The target was an HMA domain-containing protein from Spiroplasma.

Target sequence: MKIKAIIKKMNCQHCVDKITKTLQKNLKAKKVALDFDSQILTCQLKDEKSVLEMQNLITQLGYEIEGLTIED

Starting minibinder sequence: NNNLPEHANAKNVIQGIKVLAERLIRKKKISSKELRRLKKLFFEIVELIKEVDASKLSELRKVVKSLIKKAKKKKLKKVFKEVLKKVEKAMQ

The predicted pose of the binder on its target:
Amino acid sequence: MKIKAIIKKMNCQHCVDKITKTLQKNLKAKKVALDFDSQILTCQLKDEKSVLEMQNLITQLGYEIEGLTIED
Amino acid sequence: NNNLPEHANAKNVIQGIKVLAERLIRKKKISSKELRRLKKLFFEIVELIKEVDASKLSELRKVVKSLIKKAKKKKLKKVFKEVLKKVEKAMQ
Repeated sequence: MKIKAIIKKMNCQHCVDKITKTLQKNLKAKKVALDFDSQILTCQLKDEKSVLEMQNLITQLGYEIEGLTIED
Repeated sequence: NNNLPEHANAKNVIQGIKVLAERLIRKKKISSKELRRLKKLFFEIVELIKEVDASKLSELRKVVKSLIKKAKKKKLKKVFKEVLKKVEKAMQ
């Protein structure tokens, strides 16, 4: 499943690296791309539960998710 | 893995399940396996929200009613109607 979201409350490029590593490690997310300036996150997740866990992990890191969409 | 519900927050899971359901609404063909997975996940989310923040059940009810209106496929609409009954029972 291809995920697109806007990540709010990022204040530096280090935030991008932290989110990227967390998604790769905890969810085995593939093709993770997060652009600091556009705030756009794209990645590939394996299942529906991983989408919900992604939201939880990003929120636990202190960020917000906006504009979540899913494409096959 | 059942640990996902313990870390979820009600607003996030309502948003997530709405987006996952809308994905199935847009598909030309939906397998029986996809319908069963969505139904199971929806039911788990109803129980999670009832346990962690029951005040959000009214928001979930509104989302499910919207999904019923958007769904064109009979089997998908039936699943959403079953979910609506589950939400309304949880609100009692």

All structures and changes in binding described here were predicted by computation, and none was measured.

The first variant, Asn12Glu, weakened the modelled interaction. The binder's Asn12, in helix 2, had rested against the target's Gln55, with a backbone hydrogen bond to that residue and another hydrogen bond to Thr59. Glutamate kept both bonds but lost the packing, suggesting that a longer, charged side chain fitted less snugly.

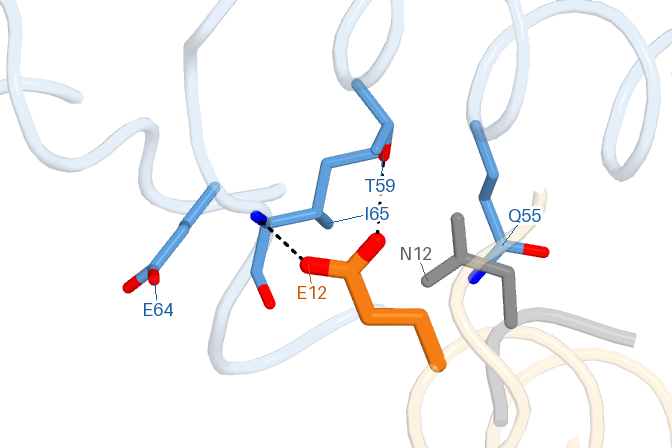
Asn12Glu near the target's Gln55 and Thr59, with the old side chain gray, the new one orange and target residues blue. Each close-up shows one of several predicted models, with close polar atoms joined by dashes; the text goes by what most predictions agree on, which may be fewer bonds.

Leu4Lys, in helix 1, left computed binding about the same. The leucine had only grazed the target's Leu52, and lysine found no lasting partner, so there was probably little to lose in this pose.

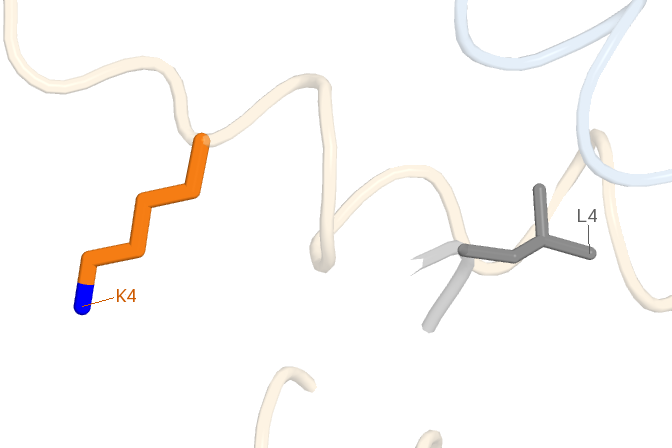
Leu4Lys, with the old binder laid onto the new pose and no target residue close enough to draw.

Gln15Ser made no real difference in silico. From helix 2, the glutamine had brushed the target's Gln55, Ile65, Gly67 and Leu68. The shorter serine gave up these light contacts, which apparently contributed little.

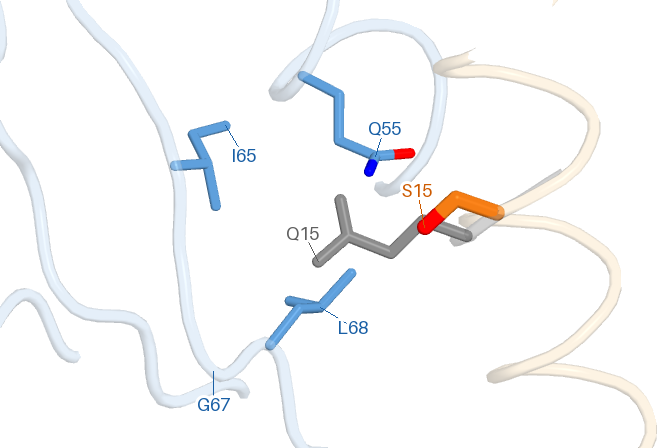
Gln15Ser beside the target's Gln55, Ile65, Gly67 and Leu68.

With Gln15Glu, the modelled interaction held steady. Glutamate made no persistent contact, although the binder's Asn3 now leaned on the target's Glu53. Position 15 had tolerated both shortening and a negative charge, as might be expected at the edge of an interface.

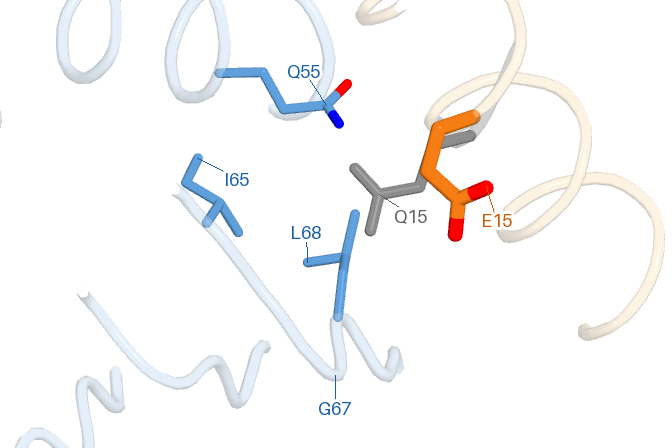
Gln15Glu beside the target's Gln55, Ile65, Gly67 and Leu68.

Ala8Leu was computed to be neutral. The larger side chain turned a glancing contact between this binder loop and the target's Asn56 into real packing. Pressing a hydrocarbon against a polar amide may simply have offered little reward.

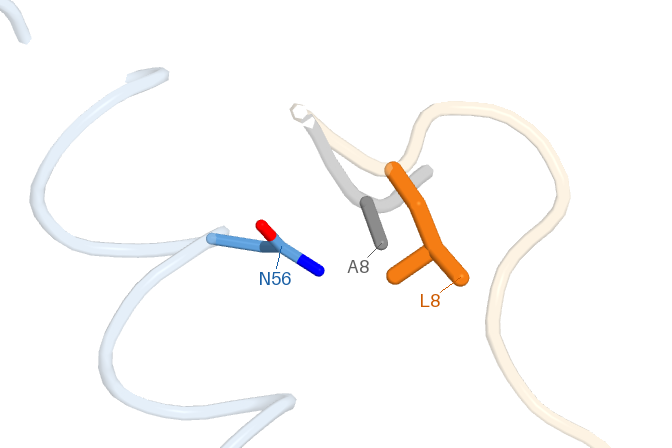
Ala8Leu next to the target's Asn56.

Asn12His underperformed in silico. Histidine lay against the target's Thr59 but lost the hydrogen bonds to it and to Gln55. Like glutamate, it also stopped packing against Gln55, so the compact asparagine seemed the better fit in this pose. The starting design remained the current lead.

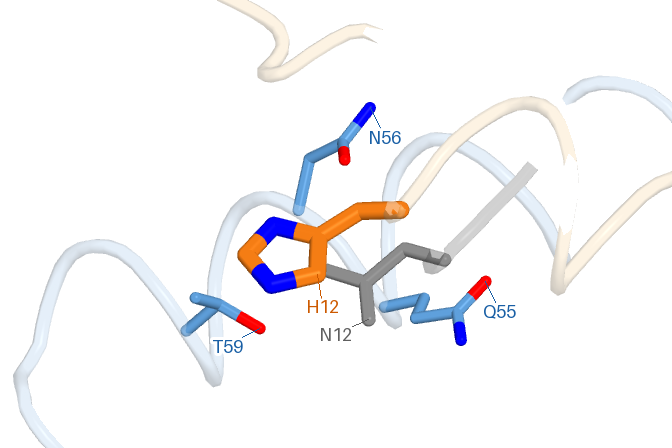
Asn12His near the target's Gln55, Asn56 and Thr59.

Computed binding went up sharply with Pro5Leu. Proline had made no steady contact from helix 1, whereas leucine settled against the target's Leu52 and Glu53, and the backbone of the binder's Leu4 gained a hydrogen bond to Asn56. Leucine probably buried nonpolar surface on the target helix, and removing proline's constraint may have helped the backbone adjust. This variant became the current lead.

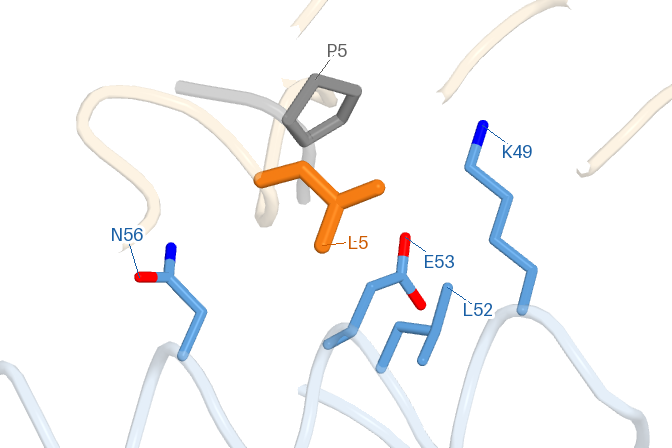
Pro5Leu near the target's Leu52 and Glu53, with the old binder laid onto the new pose.

Asn9Met was expected to hurt badly. The loop asparagine had only skimmed the target's Asn56, and methionine pressed against it. However, the binder's Leu5 lost its hold on the target's Leu52 and Glu53, and the salt bridge from binder Glu44 to target Lys49 disappeared. The extra bulk seemed to have displaced more valuable contacts.

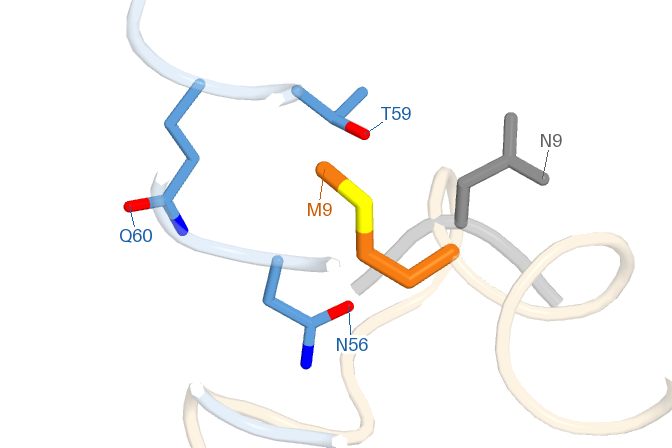
Asn9Met near the target's Asn56, Thr59 and Gln60.

The modelled interaction got weaker with Val13Tyr. This helix 2 valine had scarcely reached the target's Leu52, while tyrosine lay against Leu52 and Asn56 and hydrogen-bonded to the latter. Meanwhile, binder Leu4 lost its contacts with target Glu53 and Asn56, and binder Leu5 left Leu52. The ring probably competed with helix 1 for the same surface.

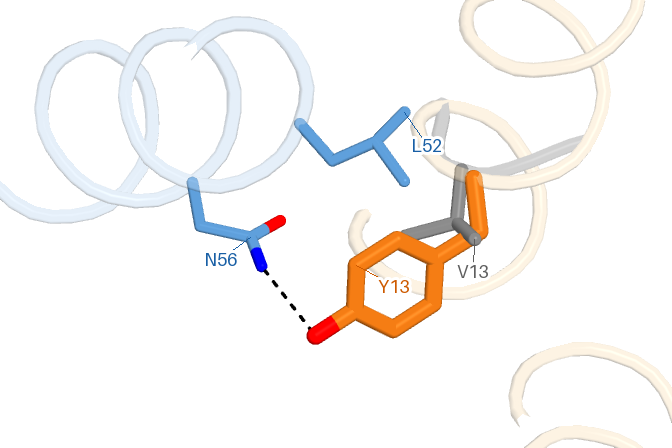
Val13Tyr beside the target's Leu52 and Asn56.

Arg23Tyr was computed to be unfavorable. From helix 2, arginine had touched the target's Met1 and Ile70 and formed salt bridges with Glu48 and Asp72. Tyrosine kept the packing and reached Glu71, but could not form the bridges. Binder Arg26 gained a hydrogen bond to the target's Ile70 backbone, yet binder Leu20 left Val51 and Leu52, and binder Glu34 approached the like-charged Glu48. The rigid ring may have seated the helix poorly.

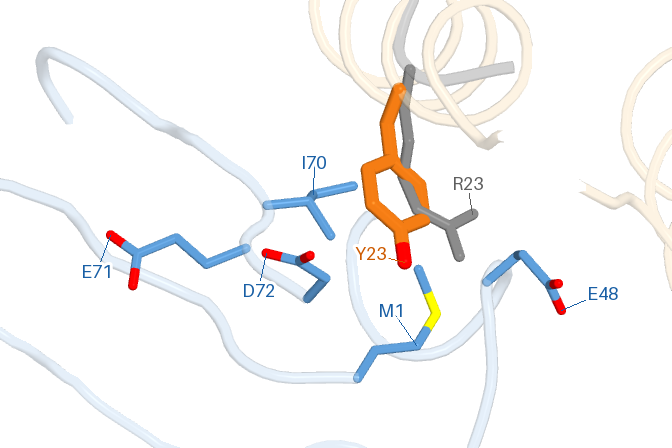
Arg23Tyr among the target's Met1, Glu48, Ile70, Glu71 and Asp72.

Leu5His lowered computed binding. Histidine did not replace leucine's contacts with the target's Leu52 and Glu53, and the backbone bond from binder Leu4 to target Asn56 vanished. The binder's His7 picked up packing and a hydrogen bond with the target's Gln60, apparently without compensating. A polar ring seemed a poor substitute for leucine's hydrocarbon.

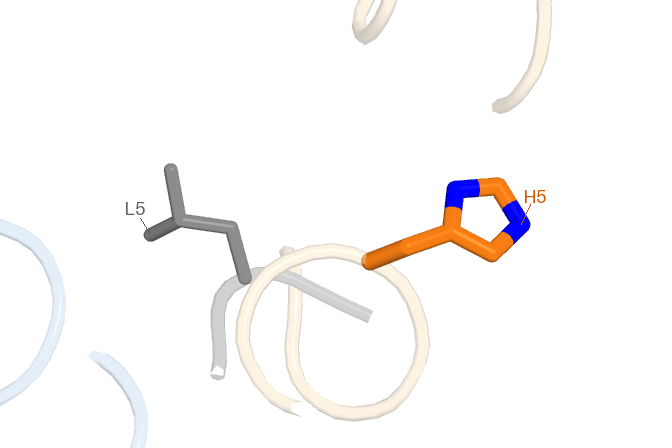
Leu5His, with the old binder laid onto the new pose and no target residue close enough to draw.

Leu41Phe, in helix 3, performed about as well as the current lead in silico. Phenylalanine covered the same target residues, Glu48, Lys49 and Leu52. The binder gained packing from Leu5 to Lys49 and from Leu38 to Glu48, but its Glu44 lost the salt bridge to Lys49 and its Glu34 neared the acidic Glu48. These changes may have cancelled out, and the mutation was not kept.

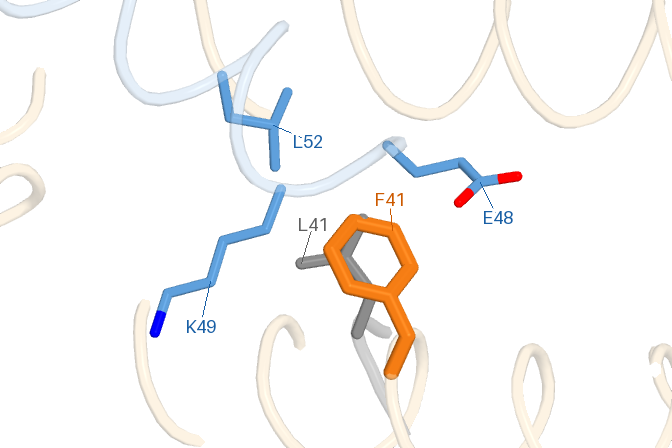
Leu41Phe against the target's Glu48, Lys49 and Leu52.

Leu4Ala was expected to hurt. In the current lead, Leu4 touched the target's Asn26 and Glu53 and made its backbone bond to Asn56, whereas alanine retained only the Glu53 contact. Lysine had been tolerated here while Pro5 was still present, so position 4 probably came to matter once Leu5 had brought it against the target.

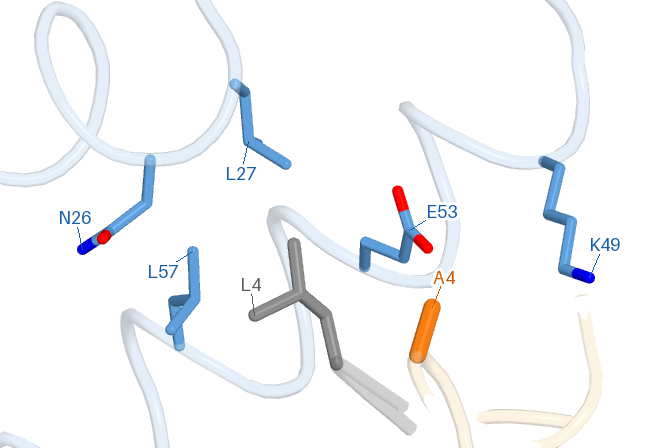
Leu4Ala near the target's Asn26, Leu27, Lys49, Glu53 and Leu57.

Leu5Val made the modelled interaction much weaker. Valine had no steady contact, and binder Leu4 lost its grip on the target's Glu53 and Asn56, although binder Asn12 regained packing against Gln55. Valine is nonpolar but shorter than leucine and branched next to the backbone. Together with the proline and histidine results, this suggested that position 5 needed reach and shape as well as hydrophobicity.

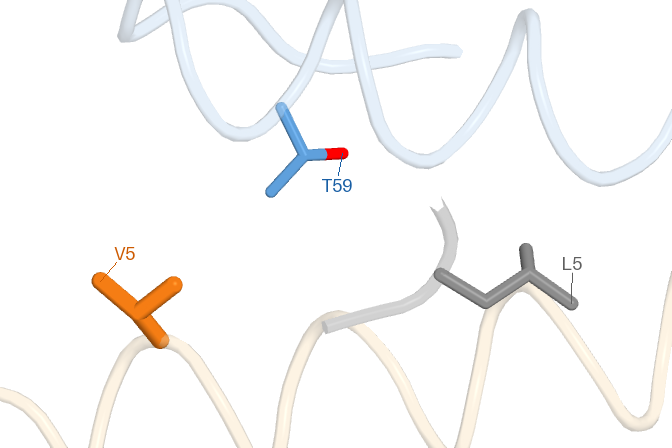
Leu5Val with the target's Thr59, the old binder laid onto the new pose.

Arg23Ala outperformed the current lead in silico and replaced it. The salt bridges to the target's Glu48 and Asp72 disappeared, the pose shifted, and alanine nestled against Leu68 and Ile70. Binder Gly16 gained a backbone hydrogen bond to the target's Gln55, binder Val19 moved from Ile70 to Gln55, and binder Leu24 reached Ile70. In exchange, binder Asn12 lost its bond to Thr59 and binder Leu20 left Leu52. Since tyrosine had also removed the bridges, the likely advantage was small size, which let helix 2 settle closer to the target's strand.

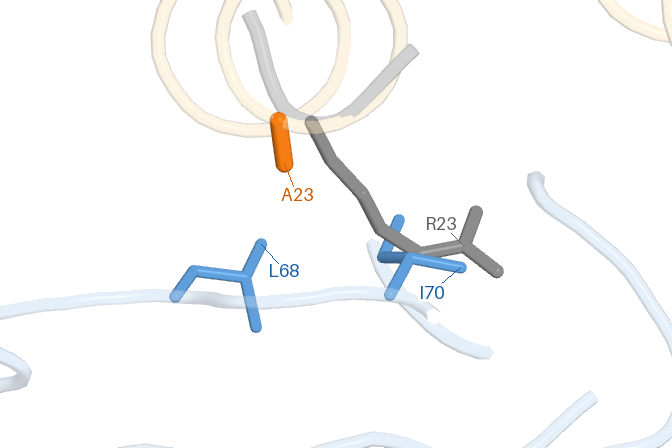
Arg23Ala against the target's Leu68 and Ile70, with the old binder laid onto the new pose.

Lys62Glu left computed binding essentially unchanged and was not kept. Neither residue made steady contact with the target from helix 4, which probably explained why reversing the charge mattered so little.

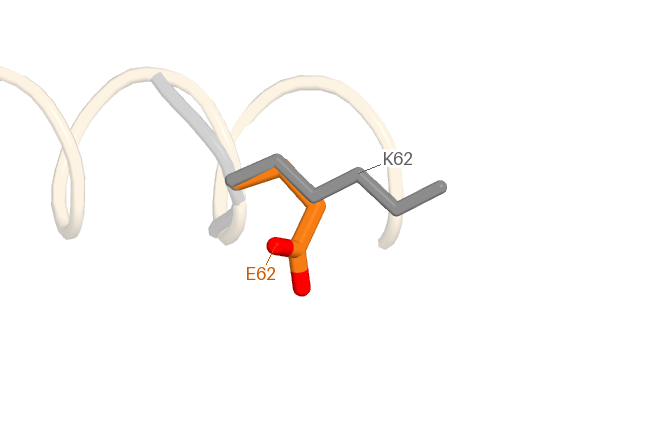
Lys62Glu, with no target residue close enough to draw.

The best design overall carried Pro5Leu + Arg23Ala. It far outperformed the starting design in silico, and its interface was predicted with confidence.

Final sequence: NNNLLEHANAKNVIQGIKVLAEALIRKKKISSKELRRLKKLFFEIVELIKEVDASKLSELRKVVKSLIKKAKKKKLKKVFKEVLKKVEKAMQ

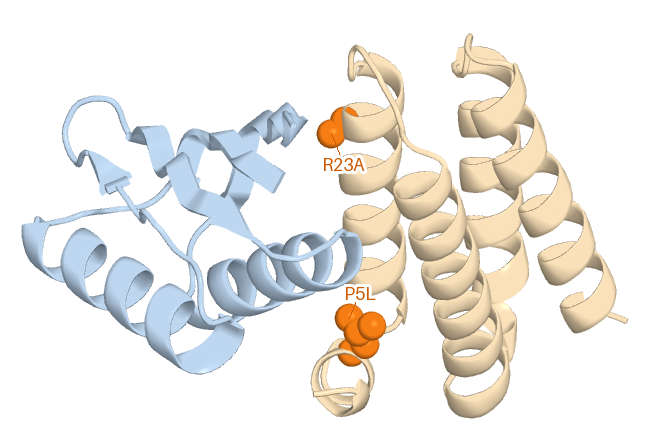
The whole final complex, with the target pale blue, the binder pale orange and the side chains that differ from the start as orange spheres.

For this target, the predictions favored nonpolar packing over two neighboring surfaces. On the target helix, Leu52 was covered by the binder's Leu5, Leu41 and Ile45, while binder Leu4 met Glu53 and binder Leu20 met Glu48 and Val51. Leucine was preferred at position 5 and did better than alanine at 4, and position 41 accepted either leucine or phenylalanine. On the target strand, Leu68 and Ile70 were covered by the binder's Val19, Ala23 and Leu24, with a small side chain favored at 23.

Polar contacts surrounded this core. Binder Gly16 hydrogen-bonded through its backbone to target Gln55, and binder Arg26 to the backbone of target Leu68. The binder's Lys27, Arg37 and Glu44 formed salt bridges with the target's Asp72, Glu48 and Lys49, respectively, though none of these binder residues was itself mutated. Binder Glu34 remained near the acidic Glu48 and Asp72, a possible liability that went untested.

The predictions argued against short or polar side chains at binder position 5, bulky ones at 9, 13 and 23, and glutamate or histidine at 12 in the starting pose. The mutations tried at 8, 15 and 62 made little difference. Above all, a new contact was not expected to help when it came at the cost of helix 1's hold on the target's Leu52 and Glu53.